# Substitutions in an antibody Fv against a bacterial multi-ubiquitin domain-containing protein

Target sequence: MANTTVCTMVINGKKVLHVPDGTTVADARTHLKPVVGNDQFLVEDPTAGTKLLKESDRLKAGQQYWTVPQIVKG

Starting Fv: VH: QVQLQQSGPGLVKPSQTLSLTCAISGDSVSSEVALWNWIRQSPSRGLEWLGRIDAYDDEINDYALSVKSRITINPDTSKNQFSLQLNSVTPEDTAVYYCARWDLELLFFKDIWGQGTLVTVSS VL: DIQMTQSPSSLSASVGDRVTITCRASQTIKNYLAWYQQKPGKAPKLLIYAASKLQSGVPSRFSGSGSGTDFTLTISSLQPEDFATYYCQQWDSLYTFGQGTKVEIK

Backbone model:
């Protein structure tokens, strides 16, 4: 019986990936380095709106996550 | 079960183009979770990653700096395969060439390689 | 370009020995390091990723440690099937392999 729940993450509006519940942003970045690089991780909070995640934050099943490129001033 | 089967000529003359294909069974080349890679191995250079493509989203394609000006990797969805083309080869390009699938999801992380193809670049 | 240097280039050991192979990166690669095993005539096989995480199906006698620039692969009790060449590989910036460590069984 599968007892692992997963978090859905939308990579730059295009790719949909699943990572285990409780995965830290840092661990997700480690595995997904080719597709996320240094991109920012975001979550939609029903009460507070869009939040920027830090590397130590854990992803939770039932929340929607996505990435956006870091803004680099030229 | 995903399997990768390589094909292509084993002898190429200098200045010509090296061409190999990697046929995929048990998965789609357009898989949302797969990156498709070419790696080569020679006694003088060891293992050397050449490049990767994402047939779903080509913005994350990337190539090793040493071959970037000469390499092309293309998916073929109708044949469910991907290819390597390396232009203007020299004897230094003699190697065993491998295709490989890298999985992007933590639950399904696995590393699948083709059988390898020895390509000799010689007059 | 990130250079990966393995040590030793080869070693001989007996069944049951503890074997240690090291890998050094020319700059910090955090934990973006994998270890591969390759037997003659075969493609490399992933053993360890993210410096210390054991790939599914790999025996628990294999372990990885380290972060930053210095990494270690340990085989706690060498078995006859562990005769192979071992490679480290970084993926912090592009992908670079070490030159390999050949493990021979006495």

The site comprised a strand (K14 to P20), a helix (D27 to V35) and the loop residues N12 and T23. Antibody residues carry H: or L: for the heavy or light chain and are numbered sequentially along each; unprefixed residues belong to the target. All structures and outcomes were computed, not measured. Each mutant was compared with the parent sequence, meaning the best design up to that point.

## L:Y95L

L:Y95, in CDR-L3, only grazed P34. The leucine mutant was predicted to bind more tightly and became the parent sequence. Leucine made no steady target contact, but H:D57 gained packing on K14 and L:Y49 on H31, suggesting an indirect benefit.

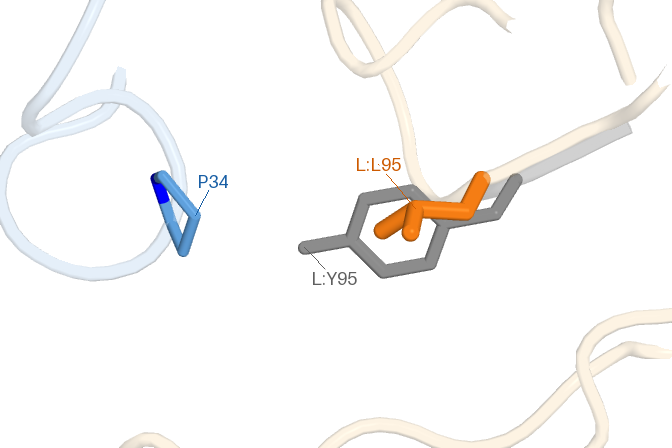
L:Y95L beside P34, with the old side chain gray, the new one orange and target residues blue. Here and below, any dashes link polar atoms that lie close in one sampled model; only those that persist from model to model count as bonds in the text.

## H:L106G

H:L106, in CDR-H3, lay against V19, P20 and H31. With glycine, predicted binding rose, and the substitution was kept. Glycine hardly reached H31, and some neighboring contacts disappeared, while L:K53 gained a salt bridge to D27 and L:K30 a hydrogen bond to N38. Glycine's small size and flexible backbone may have let the loop settle more comfortably.

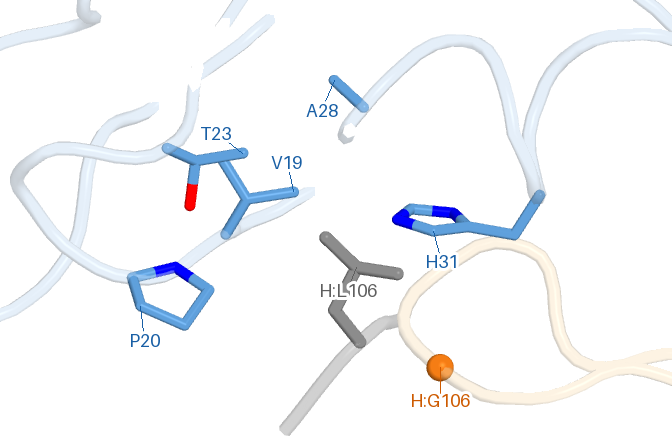
H:L106G with target residues V19, P20, T23, A28 and H31.

## L:K30S

L:K30, in CDR-L1, hydrogen-bonded to N38. The serine mutant had similar predicted affinity and was not kept. That bond vanished, as did a backbone hydrogen bond from L:D92 to K33, so the peripheral link to N38 probably contributed little.

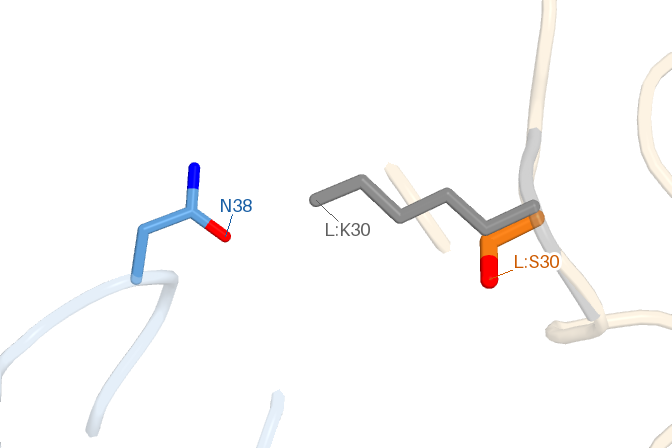
L:K30S near target N38.

## H:R52L

H:R52, in CDR-H2, rested on P34. Leucine was expected to make binding neither stronger nor weaker, and arginine stayed. Leucine had no lasting target contact, though new packing of H:L104 on L17 and L:Y49 on H31 may have compensated.

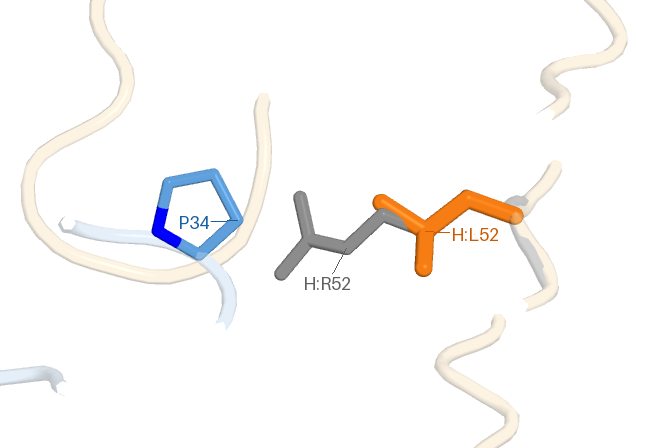
H:R52L near target P34.

## H:I60N and H:F109A

Neither H:I60 in CDR-H2 nor H:F109 in CDR-H3 touched the target steadily in the parent sequence. With both replaced, the modelled complex seemed more tightly bound, and both were carried forward. H:N60 hydrogen-bonded to N12 and packed on V35, while H:A109 made no steady contact. Elsewhere, H:L104 regained L17 and H:E105 a hydrogen bond to H18. An amide suits a polar partner like N12, but neither substitution was tested alone.

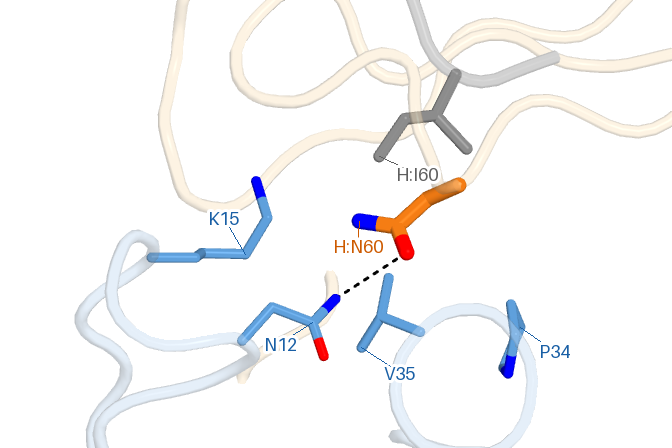
H:I60N with N12, K15, P34 and V35, the old binder overlaid on the new pose.

## H:V33T and L:Y32E

H:V33, in CDR-H1, packed on L17, and L:Y32, in CDR-L1, on T30 and K33. Together the substitutions left predicted binding about as it was, and the pair was not adopted. Threonine only brushed L17, while glutamate kept both contacts and added a salt bridge to K33. L:N31 also gained a hydrogen bond to T30, so new polar contacts did not guarantee a net gain.

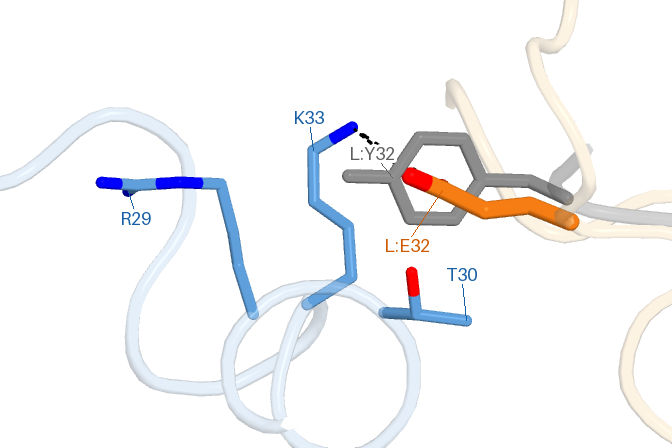
L:Y32E with target residues R29, T30 and K33.

## H:V33T

The valine against L17 was next replaced on its own. This mutant was predicted to be tighter and became the parent sequence. Threonine, branched like valine but carrying a hydroxyl, still packed on L17. H:G106 gained a backbone-to-backbone hydrogen bond with H18, and H:L107 reached V19 and T23, suggesting that CDR-H3 sat better. By comparison, L:Y32E had apparently cancelled this benefit in the double mutant.

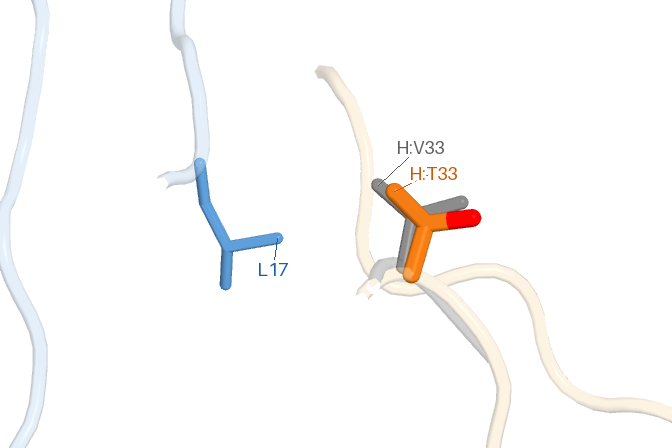
H:V33T beside target L17.

## L:Y32H

L:Y32 lay against T30 and K33. With histidine, predicted binding dropped, and tyrosine stayed. Both contacts persisted, but L:K30 now sat close to the like-charged K33. Since glutamate also seemed unfavorable here, tyrosine's broad ring may cover this patch better than either smaller side chain.

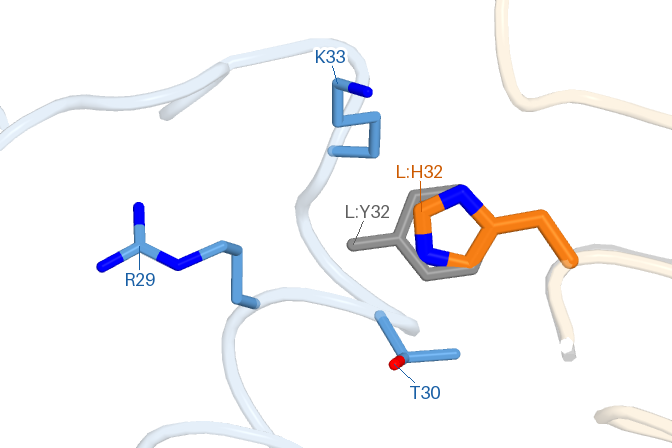
L:Y32H with target residues R29, T30 and K33.

## H:L35N

H:L35, in CDR-H1, packed on P34. The asparagine mutant had far lower predicted affinity and was discarded. Asparagine scarcely met P34, while H:L104 lost L32 and H:L107 lost V19. Leucine's particular nonpolar shape probably both fitted the proline ring and supported CDR-H3.

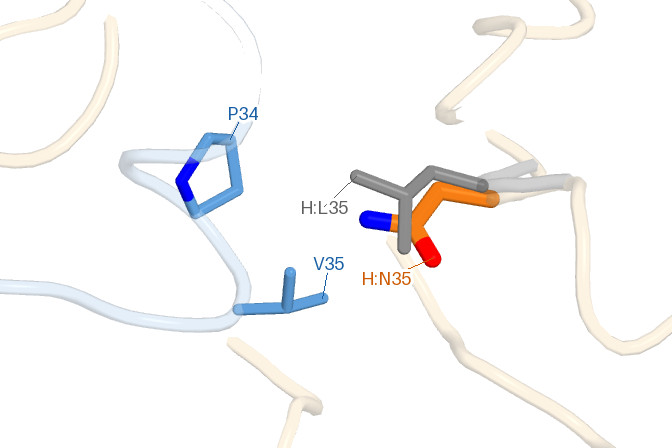
H:L35N near target P34 and V35.

## H:L35P

The same leucine against P34 was changed to proline. The expected effect was much weaker binding, so leucine remained. No reliable bound arrangement emerged, leaving no contacts to interpret. Proline lacks leucine's reach and restricts the backbone, either of which could have mattered.

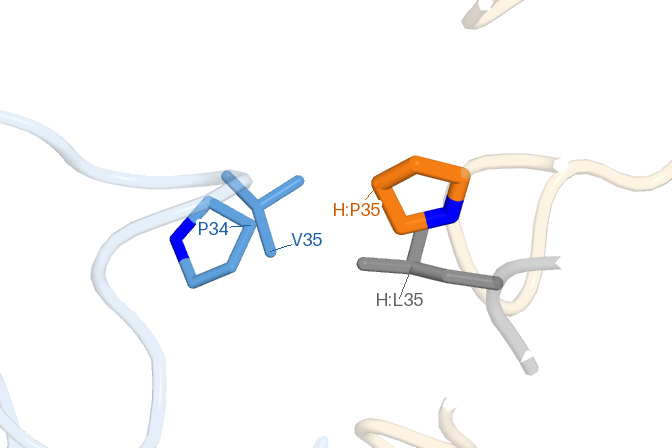
H:L35P with target P34 and V35.

## L:Y49I

The framework residue L:Y49 hydrogen-bonded to H31. With isoleucine, the modelled complex seemed more loosely bound, and the mutant was dropped. Isoleucine cannot form that side-chain bond and made no steady contact. New contacts from L:K53 to D27 and L:W91 to K33 apparently did not make up for it.

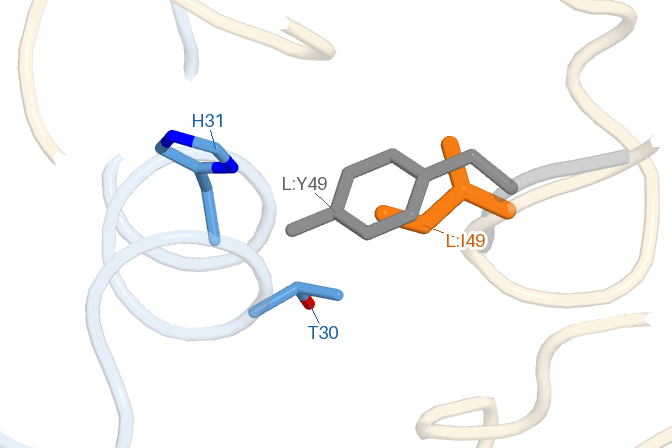
L:Y49I near target T30 and H31.

## H:D103S

H:D103, in CDR-H3, made a backbone hydrogen bond with H31. Serine weakened predicted binding and was not kept. The bond survived, and only the packing of H:E32 on V16 was lost, so the contacts explained little. Aspartate may have helped hold the loop's shape.

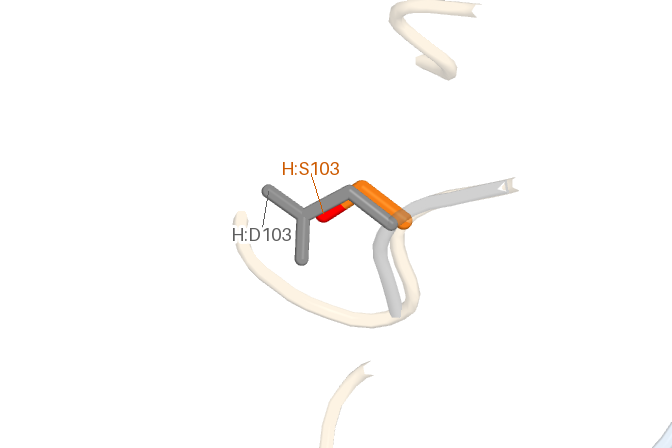
H:D103S, with no target residue near enough to be drawn.

## L:D92Q

L:D92, in CDR-L3, held K33 through a salt bridge and a backbone hydrogen bond. The glutamine mutant was predicted to be looser and was set aside. The neutral amide made only glancing contact with K33, and CDR-H3 lost backbone bonds to H18 and H31. The negative charge probably helped anchor the antibody on the helix.

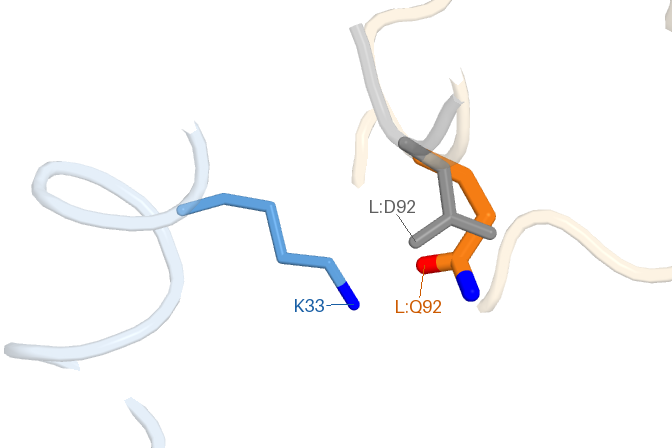
L:D92Q beside target K33.

## H:D103A

The aspartate with the backbone bond to H31 was changed to alanine. Predicted binding fell, and aspartate stayed. Alanine hardly touched H31, and H:G106 lost its backbone bond with H18. Together with the serine result, this suggested that aspartate organized CDR-H3.

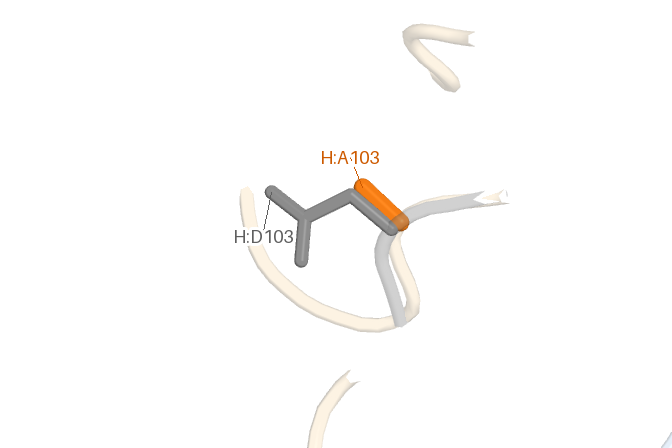
H:D103A, with no target residue within drawing range.

## H:L35F

H:L35, resting on P34, was replaced by phenylalanine. Predicted affinity was much lower, and the parent sequence stood. The ring touched both P34 and V35, but H:L104 lost V35 and H:L107 lost V19, as though it had crowded CDR-H3. With polar, cyclic and bulky replacements all faring badly, hydrophobicity alone seemed insufficient here.

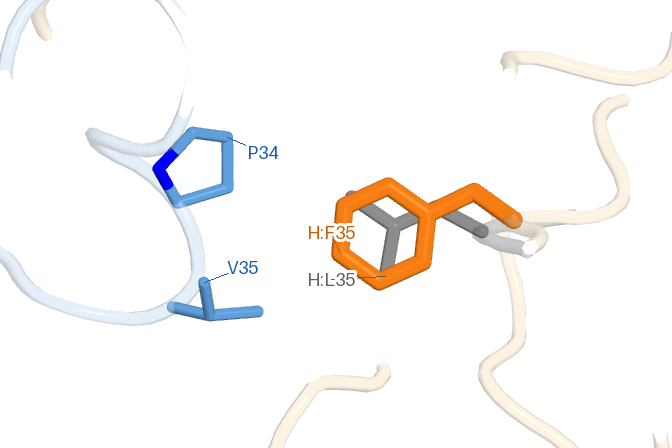
H:L35F against target P34 and V35.

## H:E105S and L:W91Y

H:E105, in CDR-H3, packed on H18 and hydrogen-bonded to its side chain and backbone. L:W91, in CDR-L3, packed on T30 and bonded to its backbone. The expected effect of replacing both was far weaker binding, and neither substitution was kept. Serine gave up H18 for a backbone bond with H31, while tyrosine kept the T30 bond but packed on K33 instead. H:D103 and L:Y49 also lost their bonds to H31. Losing the hold on H18 was a plausible cause, but the two effects could not be separated.

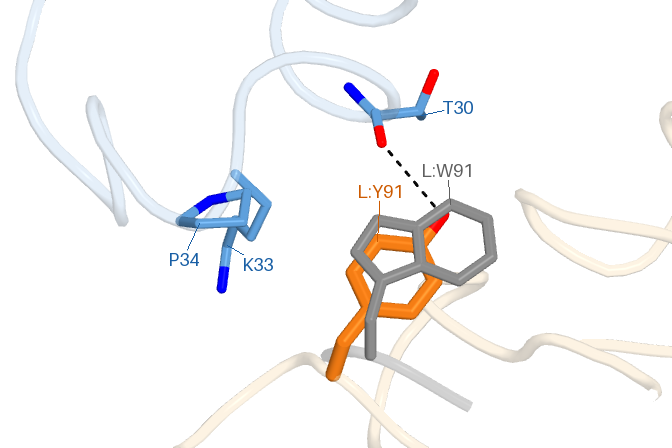
L:W91Y with target residues T30, K33 and P34.

## H:R52F and H:D103H

H:R52 packed on P34, and H:D103 made its backbone bond with H31. With both substitutions, the modelled complex seemed less tightly bound, and the pair was dropped. Phenylalanine still met P34, but histidine only grazed H31, and H:L104 and H:G106 lost their backbone bonds to the target. This resembled the alanine mutant at H:D103, although H:R52F may have contributed.

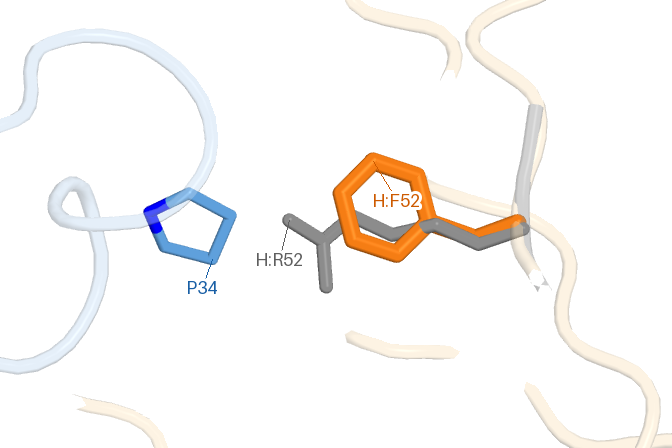
H:R52F beside target P34.

## H:E59A

H:E59, in CDR-H2, was only just in contact with K14. Alanine left predicted binding essentially unchanged and was not adopted. It made no steady contact, probably at little cost because H:D57 already paired with that lysine.

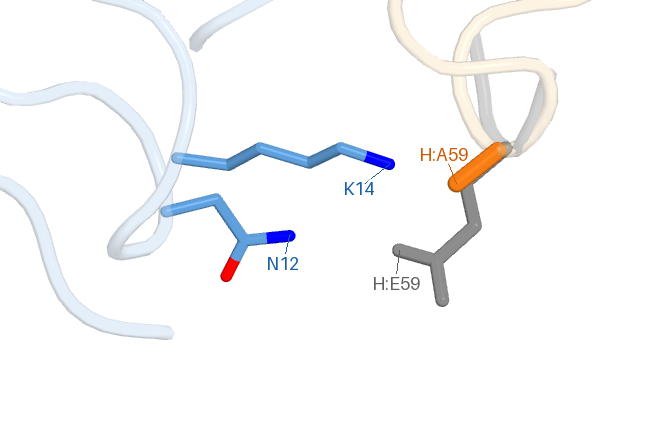
H:E59A near target N12 and K14.

## The resulting design

The best design carried L:Y95L, H:L106G, H:I60N, H:F109A and H:V33T. It was predicted to bind far better than the starting Fv, with a confidently modelled interface.

Final sequence: VH: QVQLQQSGPGLVKPSQTLSLTCAISGDSVSSETALWNWIRQSPSRGLEWLGRIDAYDDENNDYALSVKSRITINPDTSKNQFSLQLNSVTPEDTAVYYCARWDLEGLFAKDIWGQGTLVTVSS VL: DIQMTQSPSSLSASVGDRVTITCRASQTIKNYLAWYQQKPGKAPKLLIYAASKLQSGVPSRFSGSGSGTDFTLTISSLQPEDFATYYCQQWDSLLTFGQGTKVEIK

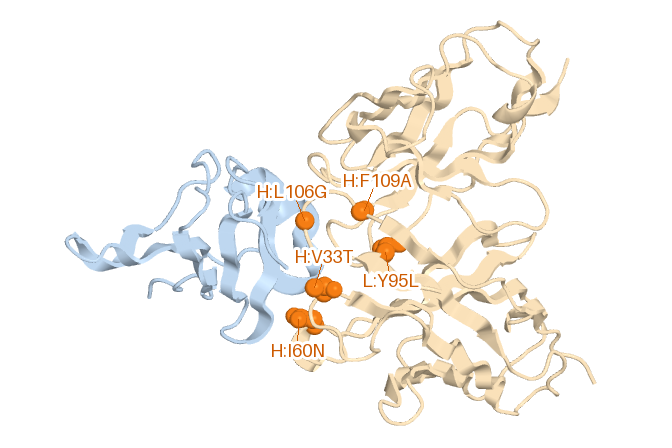
The final complex, with the target pale blue, the antibody pale orange and side chains that differ from the start as orange spheres.

## What the predictions favored

The predictions favored a CDR-H3 that spanned strand and helix. H:L104 packed among K15, L17, L32 and V35, H:E105 hydrogen-bonded to H18, and H:L107 covered V19, P20 and T23. Glycine was preferred to leucine at position H:106, where the backbone bonded to H18 and H31, and aspartate was preferred at H:103, probably for loop shape.

On the helix, they favored leucine at H:35 against P34, a negative charge at L:92 for K33, and tyrosines at L:32 over T30 and K33 and at L:49 for H31. On the strand, threonine at H:33 suited L17. H:D54 and H:D57 paired with K15 and K14, though these, like H:L104 and H:L107, were never varied. L:K30, H:R52 and H:E59 each tolerated a replacement.

The changes to avoid were above all altering the shape or polarity of H:L35 and replacing H:E105 and L:W91 together, followed by removing either aspartate at H:103 and L:92 or either tyrosine on the helix. An added contact was a poor guide by itself, especially when CDR-H3 lost its own contacts in exchange.